Binder design against holo-[acyl-carrier-protein] synthase

The target is holo-[acyl-carrier-protein] synthase from Tissierellia bacterium.

Target sequence: MNIGVDLCHIPRVARLIERRPSFLSRFFTDQEQACFQGAQTVAAHFALKEAFAKALGTGVVGFDLIEVEVLRRDSGAPYILVHGRAKARLNEQGYEDILCSMSHEKDYAIGMVVLK

Starting minibinder sequence: GRAEQIALADRLVDLSKQIDENPEREEELLKEFKEIYKELYRVFVADGNPSRDYMDAVIRQRARALGVTDSVVLIDGMMDGAEELAAELAAQ

Predicted complex (target, then binder):
Amino acid sequence: MNIGVDLCHIPRVARLIERRPSFLSRFFTDQEQACFQGAQTVAAHFALKEAFAKALGTGVVGFDLIEVEVLRRDSGAPYILVHGRAKARLNEQGYEDILCSMSHEKDYAIGMVVLK
Amino acid sequence: GRAEQIALADRLVDLSKQIDENPEREEELLKEFKEIYKELYRVFVADGNPSRDYMDAVIRQRARALGVTDSVVLIDGMMDGAEELAAELAAQ
């Protein structure tokens, strides 16, 4: 079992989205983008992707964050699907379940991931 | 080789932390960041791995290893570097 956490500055994300239209397509699938309601949700989803990478291991490379998909249940709760090389890395480490949660307040979003 | 890749990636991470801590110096520090980003790509090409996506993943991994708590400044700089690199390659 391992855990990862990440913080993301919402105003910086908002500025990045405005300056760089390719930011969203670089890091988020079309399905993820359909979930967004503003920079705070983008920041929270990005924090979850980084938290996943941290939980997997700081020395683990060879996947892109777009391969770590943050989606929403009907309840609004986030869940993570992994694809491609991210899925391979998860399996190589022997993890079968990805638990996650996110929140945001004022200028920051936080994401937490537990792998087991 | 690998040591050089890590050293340059770590310099990029350090520059992103300096930008975060010293916003008044952002333009100066971003100029250096972009030059190091392009140099890192040249090292990856020389090592037989011209994948910018993989290089970016290595930079992000180094940020995690070095305890970066907000990677958005780093991502912004990397996208600047990528745009400048793409323009240079297209001009050849």

All structures here are predicted, and every binding outcome is computed from them rather than measured.

1. What do R64W in helix 3, D70E in the following loop and S71R in helix 4 do to the starting binder? Prediction: binding is essentially unchanged, so the starting design remains the template, the best design so far. Trp64 loses the arginine's salt bridge to target Glu50, while Arg71 pairs with target Glu50 and Asp6. Glu70 keeps a hydrogen bond to the target's His9 backbone but drops the bridge to its Arg12. Gains and losses may cancel.

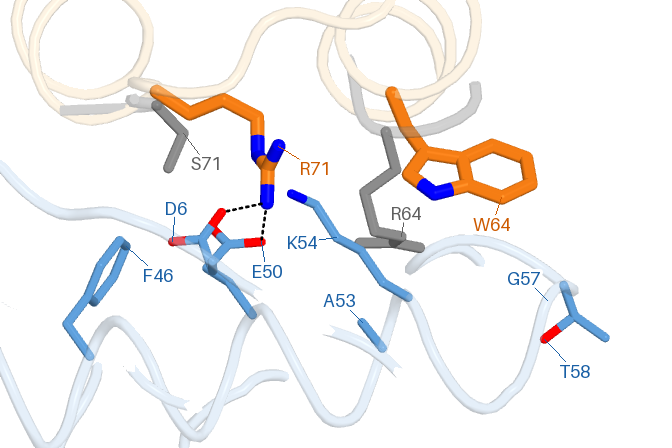
R64W and S71R near target Asp6, Glu50 and Lys54, with old side chains gray, new ones orange and target residues blue. Each close-up shows one of several predicted models, with close polar atoms joined by dashes; a bond that most other predictions lack is treated as absent in the text.

2. How does D20Y in helix 1 affect binding? Prediction: there is no appreciable change, and the template stays. Asp20 forms a salt bridge with target Arg12, whereas tyrosine only grazes target Arg12 and Tyr108. In this pose, that bridge seems dispensable.

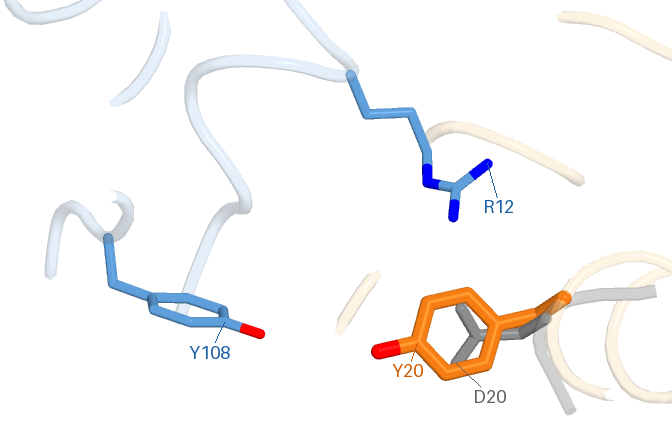
D20Y beside target Arg12 and Tyr108.

3. What follows from S71M in helix 4? Prediction: binding holds steady, and the replacement is not kept. Serine hydrogen-bonds to target Glu50, while methionine rests against the same residue, apparently an even trade of a polar contact for packing.

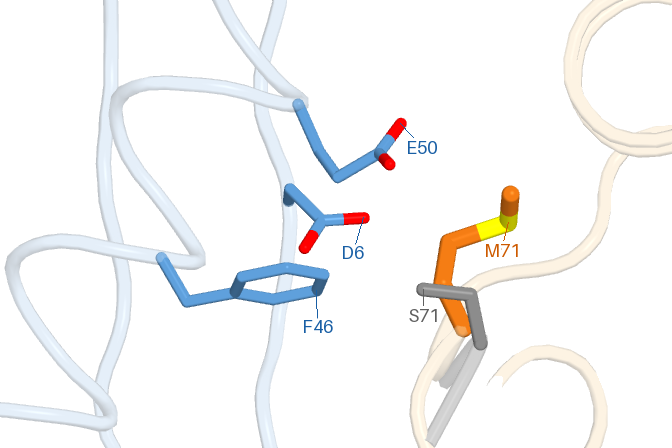
S71M with target Asp6, Phe46 and Glu50.

4. What if D14E in helix 1 is combined with S71M and I75A in helix 4? Prediction: binding strengthens, and this becomes the template. Position 14 has no stable target contact before or after, and Met71 lies against target Glu50. Ile75 touches target Phe23, Phe27 and Phe46, whereas the smaller Ala75 reaches only Phe27. The binder shifts, so that its Asp20 gains a salt bridge to target Arg15 and its Pro23 backbone hydrogen-bonds to target Arg19, while its Gln61 loses some contacts. Less bulk at 75 may permit this reseating, but no replacement can be credited alone.

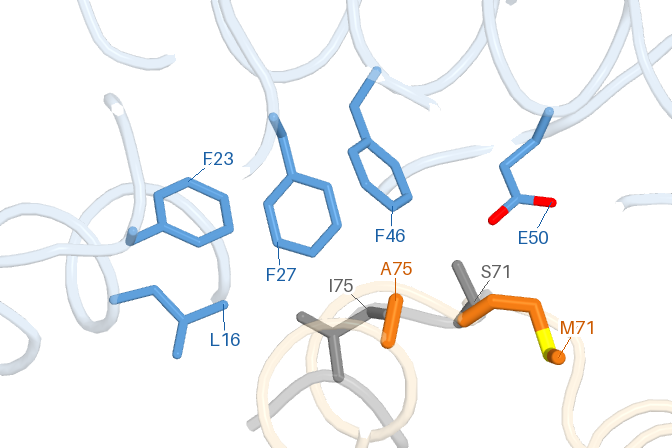
I75A and S71M among target Phe23, Phe27, Phe46 and Glu50.

5. Does D56N in helix 3 alter binding? Prediction: it brings a gain and joins the template. In the shifted pose, neither aspartate nor asparagine here makes lasting contact with the target. A negative charge is removed, but the contacts do not explain the result.

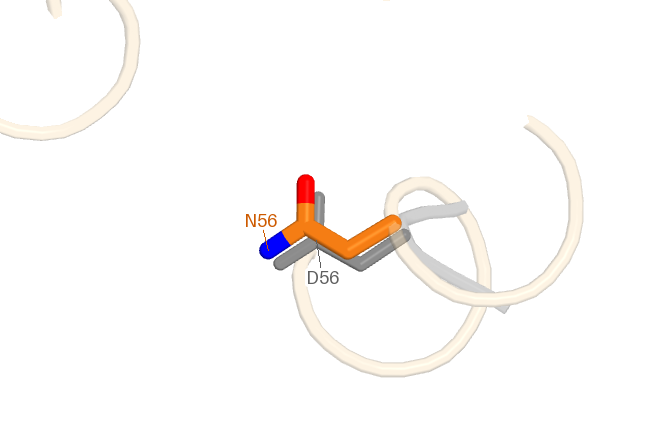
D56N, with no target residue near enough to draw.

6. How does the binder fare with D70S in the loop plus M71R and E83Q in helix 4? Prediction: a large loss, so all are discarded. In the template, Asp70 engages target Cys8, His9 and Arg12, Met71 meets target Glu50, and Glu83 pairs with target Arg26. The variant cannot be placed reliably, so its contacts are unknown. Removing acids and adding an arginine plausibly suits this arginine-rich surface poorly, though the effects cannot be separated.

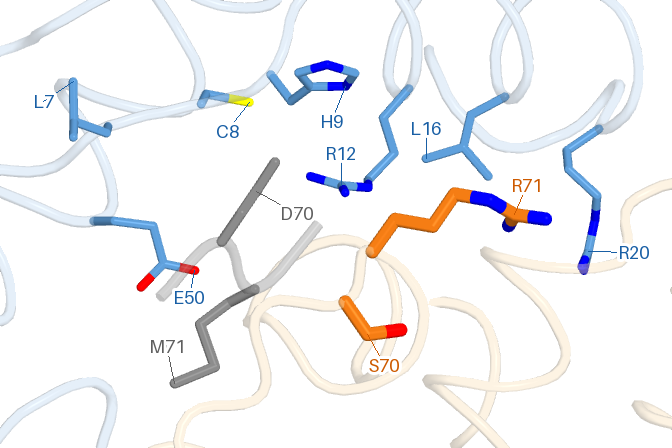
D70S and M71R overlaid on the template's pose, near target Cys8, His9, Arg12 and Glu50.

7. What is the effect of P23T, in the loop after helix 1? Prediction: binding weakens sharply, and proline stays. The Pro23 backbone hydrogen-bonds to target Arg19, while the threonine variant has no trustworthy bound arrangement. Threonine could offer the same backbone oxygen, so proline's contribution may be the rigidity that positions this loop.

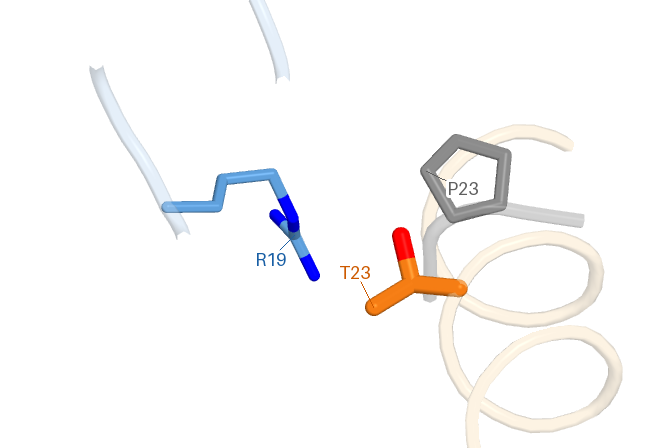
P23T overlaid on the template's pose, beside target Arg19.

8. What happens with V72S in helix 4? Prediction: binding weakens, and the template keeps valine. Val72 nestles among target Cys8, Arg12, Val13, Leu16, Phe23 and Phe46, of which serine retains only Phe46. A small polar side chain probably leaves this largely hydrophobic pocket underfilled.

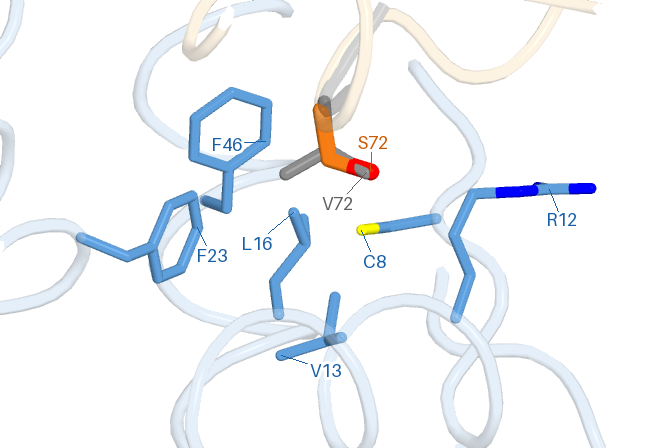
V72S among target Cys8, Arg12, Val13, Leu16, Phe23 and Phe46.

9. How does D70N, in the loop before helix 4, compare with the template? Prediction: binding is much weaker, and aspartate is retained. Asn70 still touches target His9 and Arg12, but lacks the salt bridge to Arg12, the hydrogen bond to the His9 backbone and the packing against Cys8. Because the side chains are similar in size, the carboxylate appears to matter. Consistent with this, Glu70 keeps the backbone bond in the neutral combination of round 1.

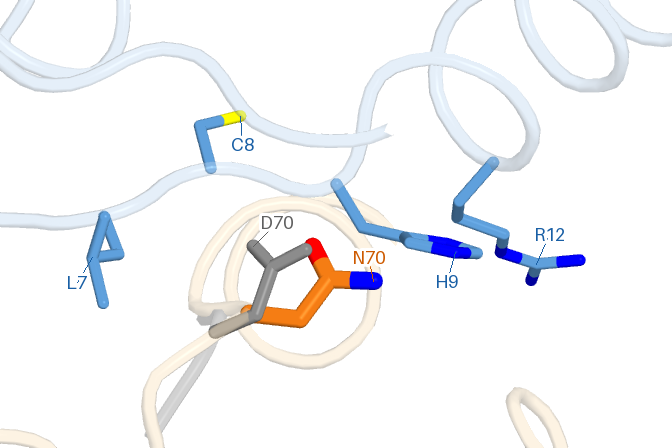
D70N with target Leu7, Cys8, His9 and Arg12.

10. What does D20S in helix 1 do? Prediction: it weakens binding and is set aside. Serine stays against target Arg12 but cannot form the aspartate's salt bridges to target Arg12 and Arg15. Tyrosine is tolerated here in round 2, before the Arg15 bridge exists, so the acid may have become more valuable once the binder shifted.

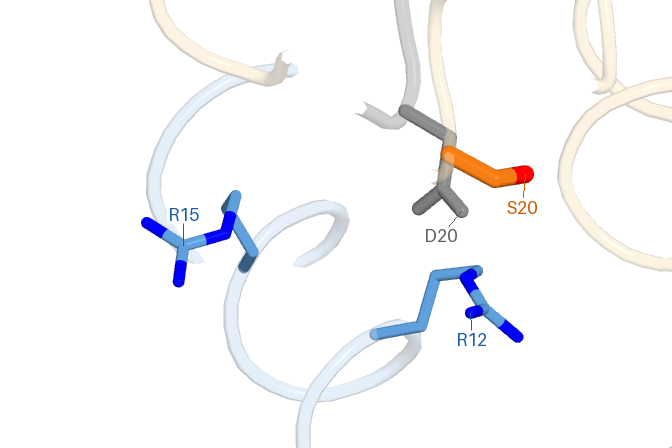
D20S beside target Arg12 and Arg15.

11. How does binding respond to D76S in helix 4? Prediction: it stays about level, and the template is unchanged. Asp76 forms salt bridges with target Arg20 and Arg26 and touches target Phe23. Serine gives up the bridges and sits against target Leu16 and Phe23. These charge pairs seem to add little net benefit, perhaps because other acids on helix 4 lie nearby.

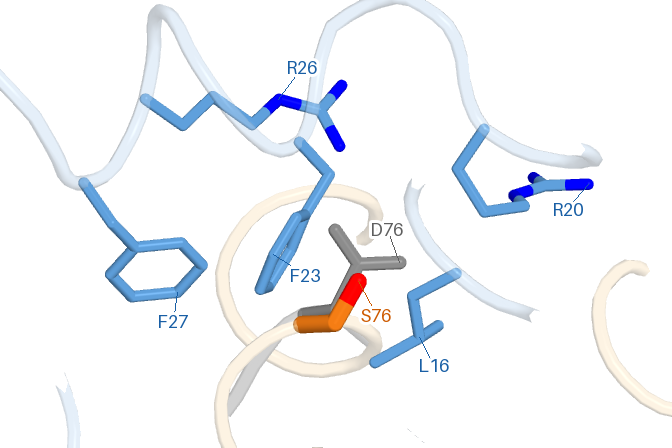
D76S with target Leu16, Arg20, Phe23 and Arg26.

12. What comes of E27A in helix 2 together with V72T and A75I in helix 4? Prediction: a steep loss, and none is carried forward. Binder position 27 has no persistent target contact either way. Of the valine's pocket, Thr72 retains only target Arg12, while Ile75 reaches target Phe46 as well as Phe27. The binder moves, and its Asp20 loses the bridge to target Arg15. Polarity at 72 and bulk at 75 could each disturb the fit, and this round cannot distinguish them.

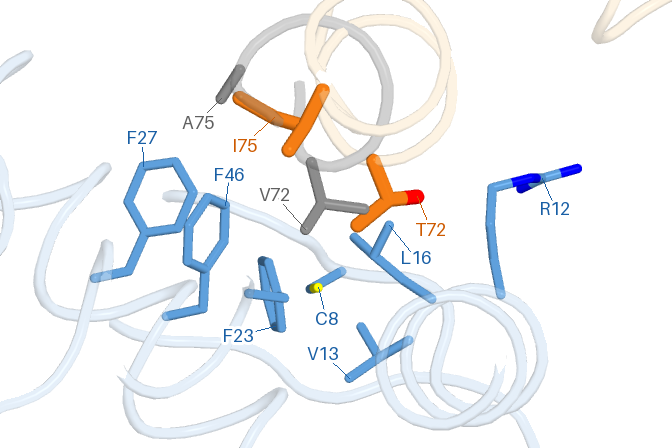
V72T and A75I among target Arg12, Leu16, Phe23, Phe27 and Phe46.

13. Where does A57L in helix 3, with D76Y and E83W in helix 4, leave the design? Prediction: binding weakens greatly, so the template stands. Leu57 presses on target Val61, which alanine only brushes. Tyr76 lies against target Leu16, Arg20, Phe23 and Phe27, and Trp83 against target Arg26, but the salt bridges from positions 76 and 83 disappear. Since serine is tolerated at 76, added bulk or the further loss of charge is a likelier cause than losing Asp76 alone.

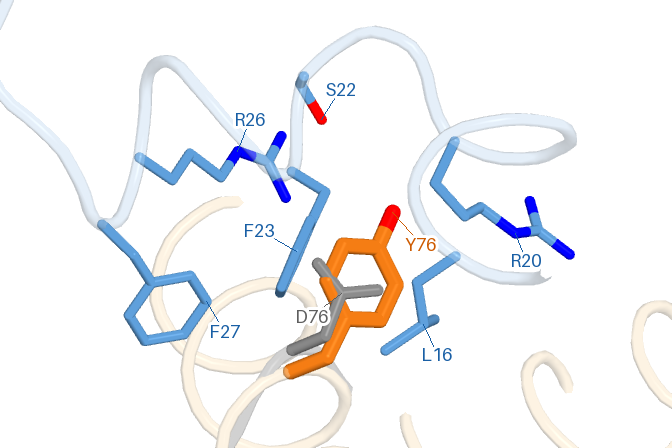
D76Y with target Leu16, Arg20, Phe23, Arg26 and Phe27.

14. What is expected of V72W in helix 4? Prediction: a severe loss, and valine remains. Valine fits the pocket lined by target Val13, Leu16, Phe23 and Phe46, whereas tryptophan yields no dependable model of the complex. Its ring is probably too large. Together with V72S, this suggests that the pocket selects for both size and nonpolar character.

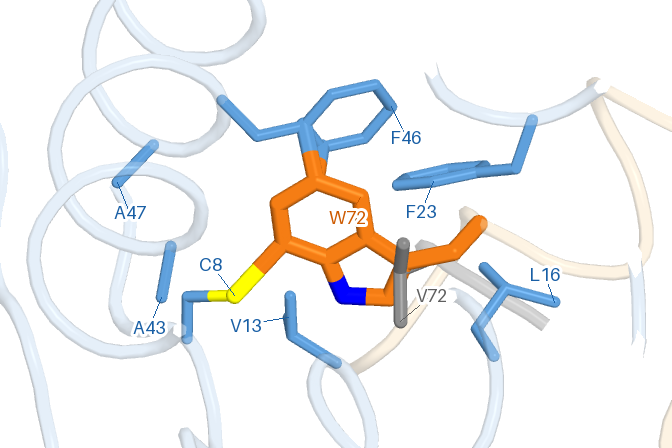
V72W with target Cys8, Val13, Leu16, Phe23 and Phe46.

15. How does A75F in helix 4 turn out? Prediction: it weakens binding substantially and is dropped. Alanine touches target Phe27, and phenylalanine extends to target Phe46, Glu50 and Leu65 too. Meanwhile, binder Arg60 and Met71 lose their hold on target Glu50, although binder Arg64 gains a bridge to it, and binder Val72 parts from target Cys8. The ring seems to make its contacts at its neighbours' expense.

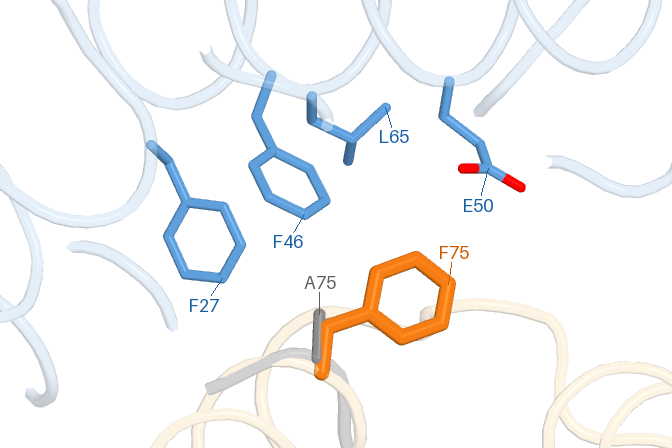
A75F among target Phe27, Phe46, Glu50 and Leu65.

16. What results from D53W in helix 3? Prediction: a large loss, leaving the template as it is. Asp53 rests on target Gly62 and forms a salt bridge with target Arg85. Tryptophan spreads over target Gly62, Phe63, Asp64 and Arg85, but this broader contact apparently cannot replace the charge pair.

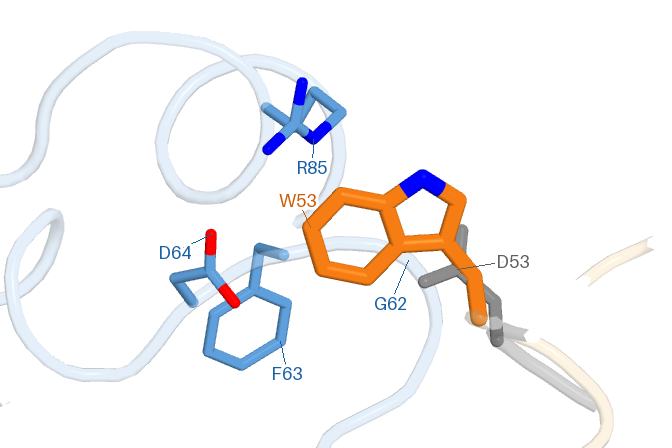
D53W with target Gly62, Phe63, Asp64 and Arg85.

17. What about G at that position, the replacement D53G? Prediction: binding weakens, and Asp53 is kept. Glycine maintains neither the packing against target Gly62 nor the bridge to target Arg85, and it may also loosen the helix. Predicted losses with both a large and a minimal residue point to the value of the acid.

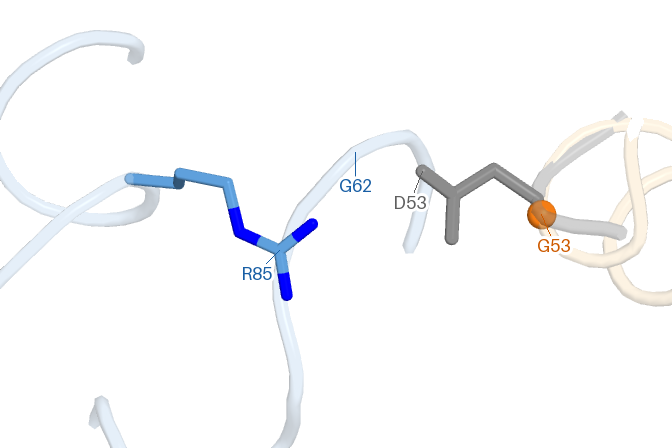
D53G beside target Gly62 and Arg85.

18. What does G77A in helix 4 mean for binding? Prediction: it strengthens binding and enters the template. Neither residue keeps a steady hold on the target, so contacts offer no explanation. Alanine favors a helix more than glycine does, and may stabilize the segment carrying binder Val72 and Ala75.

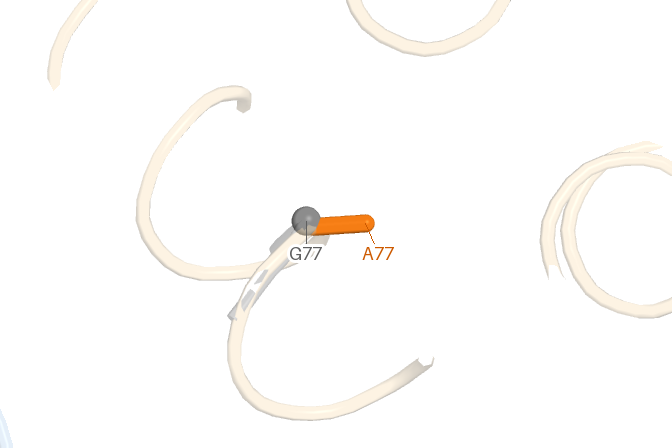
G77A, with no target residue near enough to draw.

19. How does the template respond to E26A in helix 2? Prediction: binding falls steeply, and glutamate stays. Glu26 forms a salt bridge with target Arg19, whereas alanine makes no stable contact. Binder Pro23 also separates from target Arg15, and binder Arg60 from target Val60, suggesting that the bridge helps seat the wider interface.

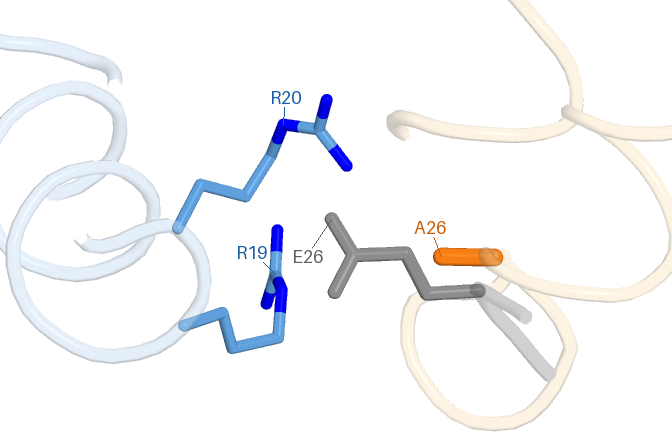
E26A beside target Arg19 and Arg20.

The best design overall is the template from round 18. It carries D14E, D56N, S71M, I75A and G77A, and is predicted to bind far more strongly than the starting design, with a confidently modelled interface.

Final sequence: GRAEQIALADRLVELSKQIDENPEREEELLKEFKEIYKELYRVFVADGNPSRDYMNAVIRQRARALGVTDMVVLADAMMDGAEELAAELAAQ

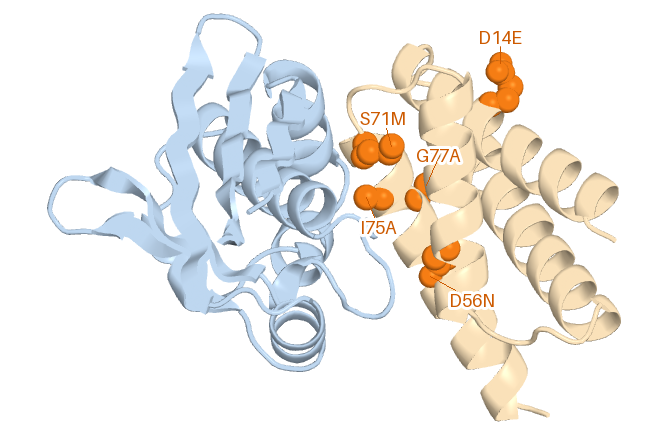
The final complex, with the target pale blue, the binder pale orange and side chains that differ from the start as orange spheres.

Against this target, the predictions favor a compact nonpolar centre surrounded by well-placed acids. Binder position 72 suits valine, which fills the pocket around target Val13, Leu16, Phe23 and Phe46. Position 75 suits alanine against target Phe27 and Phe46, with binder Met71 alongside on target Glu50.

The favored binder acids are Asp70, facing target Arg12 and the His9 backbone; Asp20, facing target Arg12 and Arg15; Glu26, facing target Arg19; and Asp53, facing target Arg85. Binder Asp76, Asp80 and Glu83 meet the patch formed by target Arg20 and Arg26, though Asp76 can give way to serine and the other two are not tested alone. The predictions also favor Pro23 in the binder's loop, and its Asn56 and Ala77 away from direct contact.

They argue against neutral replacements for the key acids, a polar or oversized residue at 72, and large aromatic rings at 53 or 75, where touching more of the target comes with a predicted loss.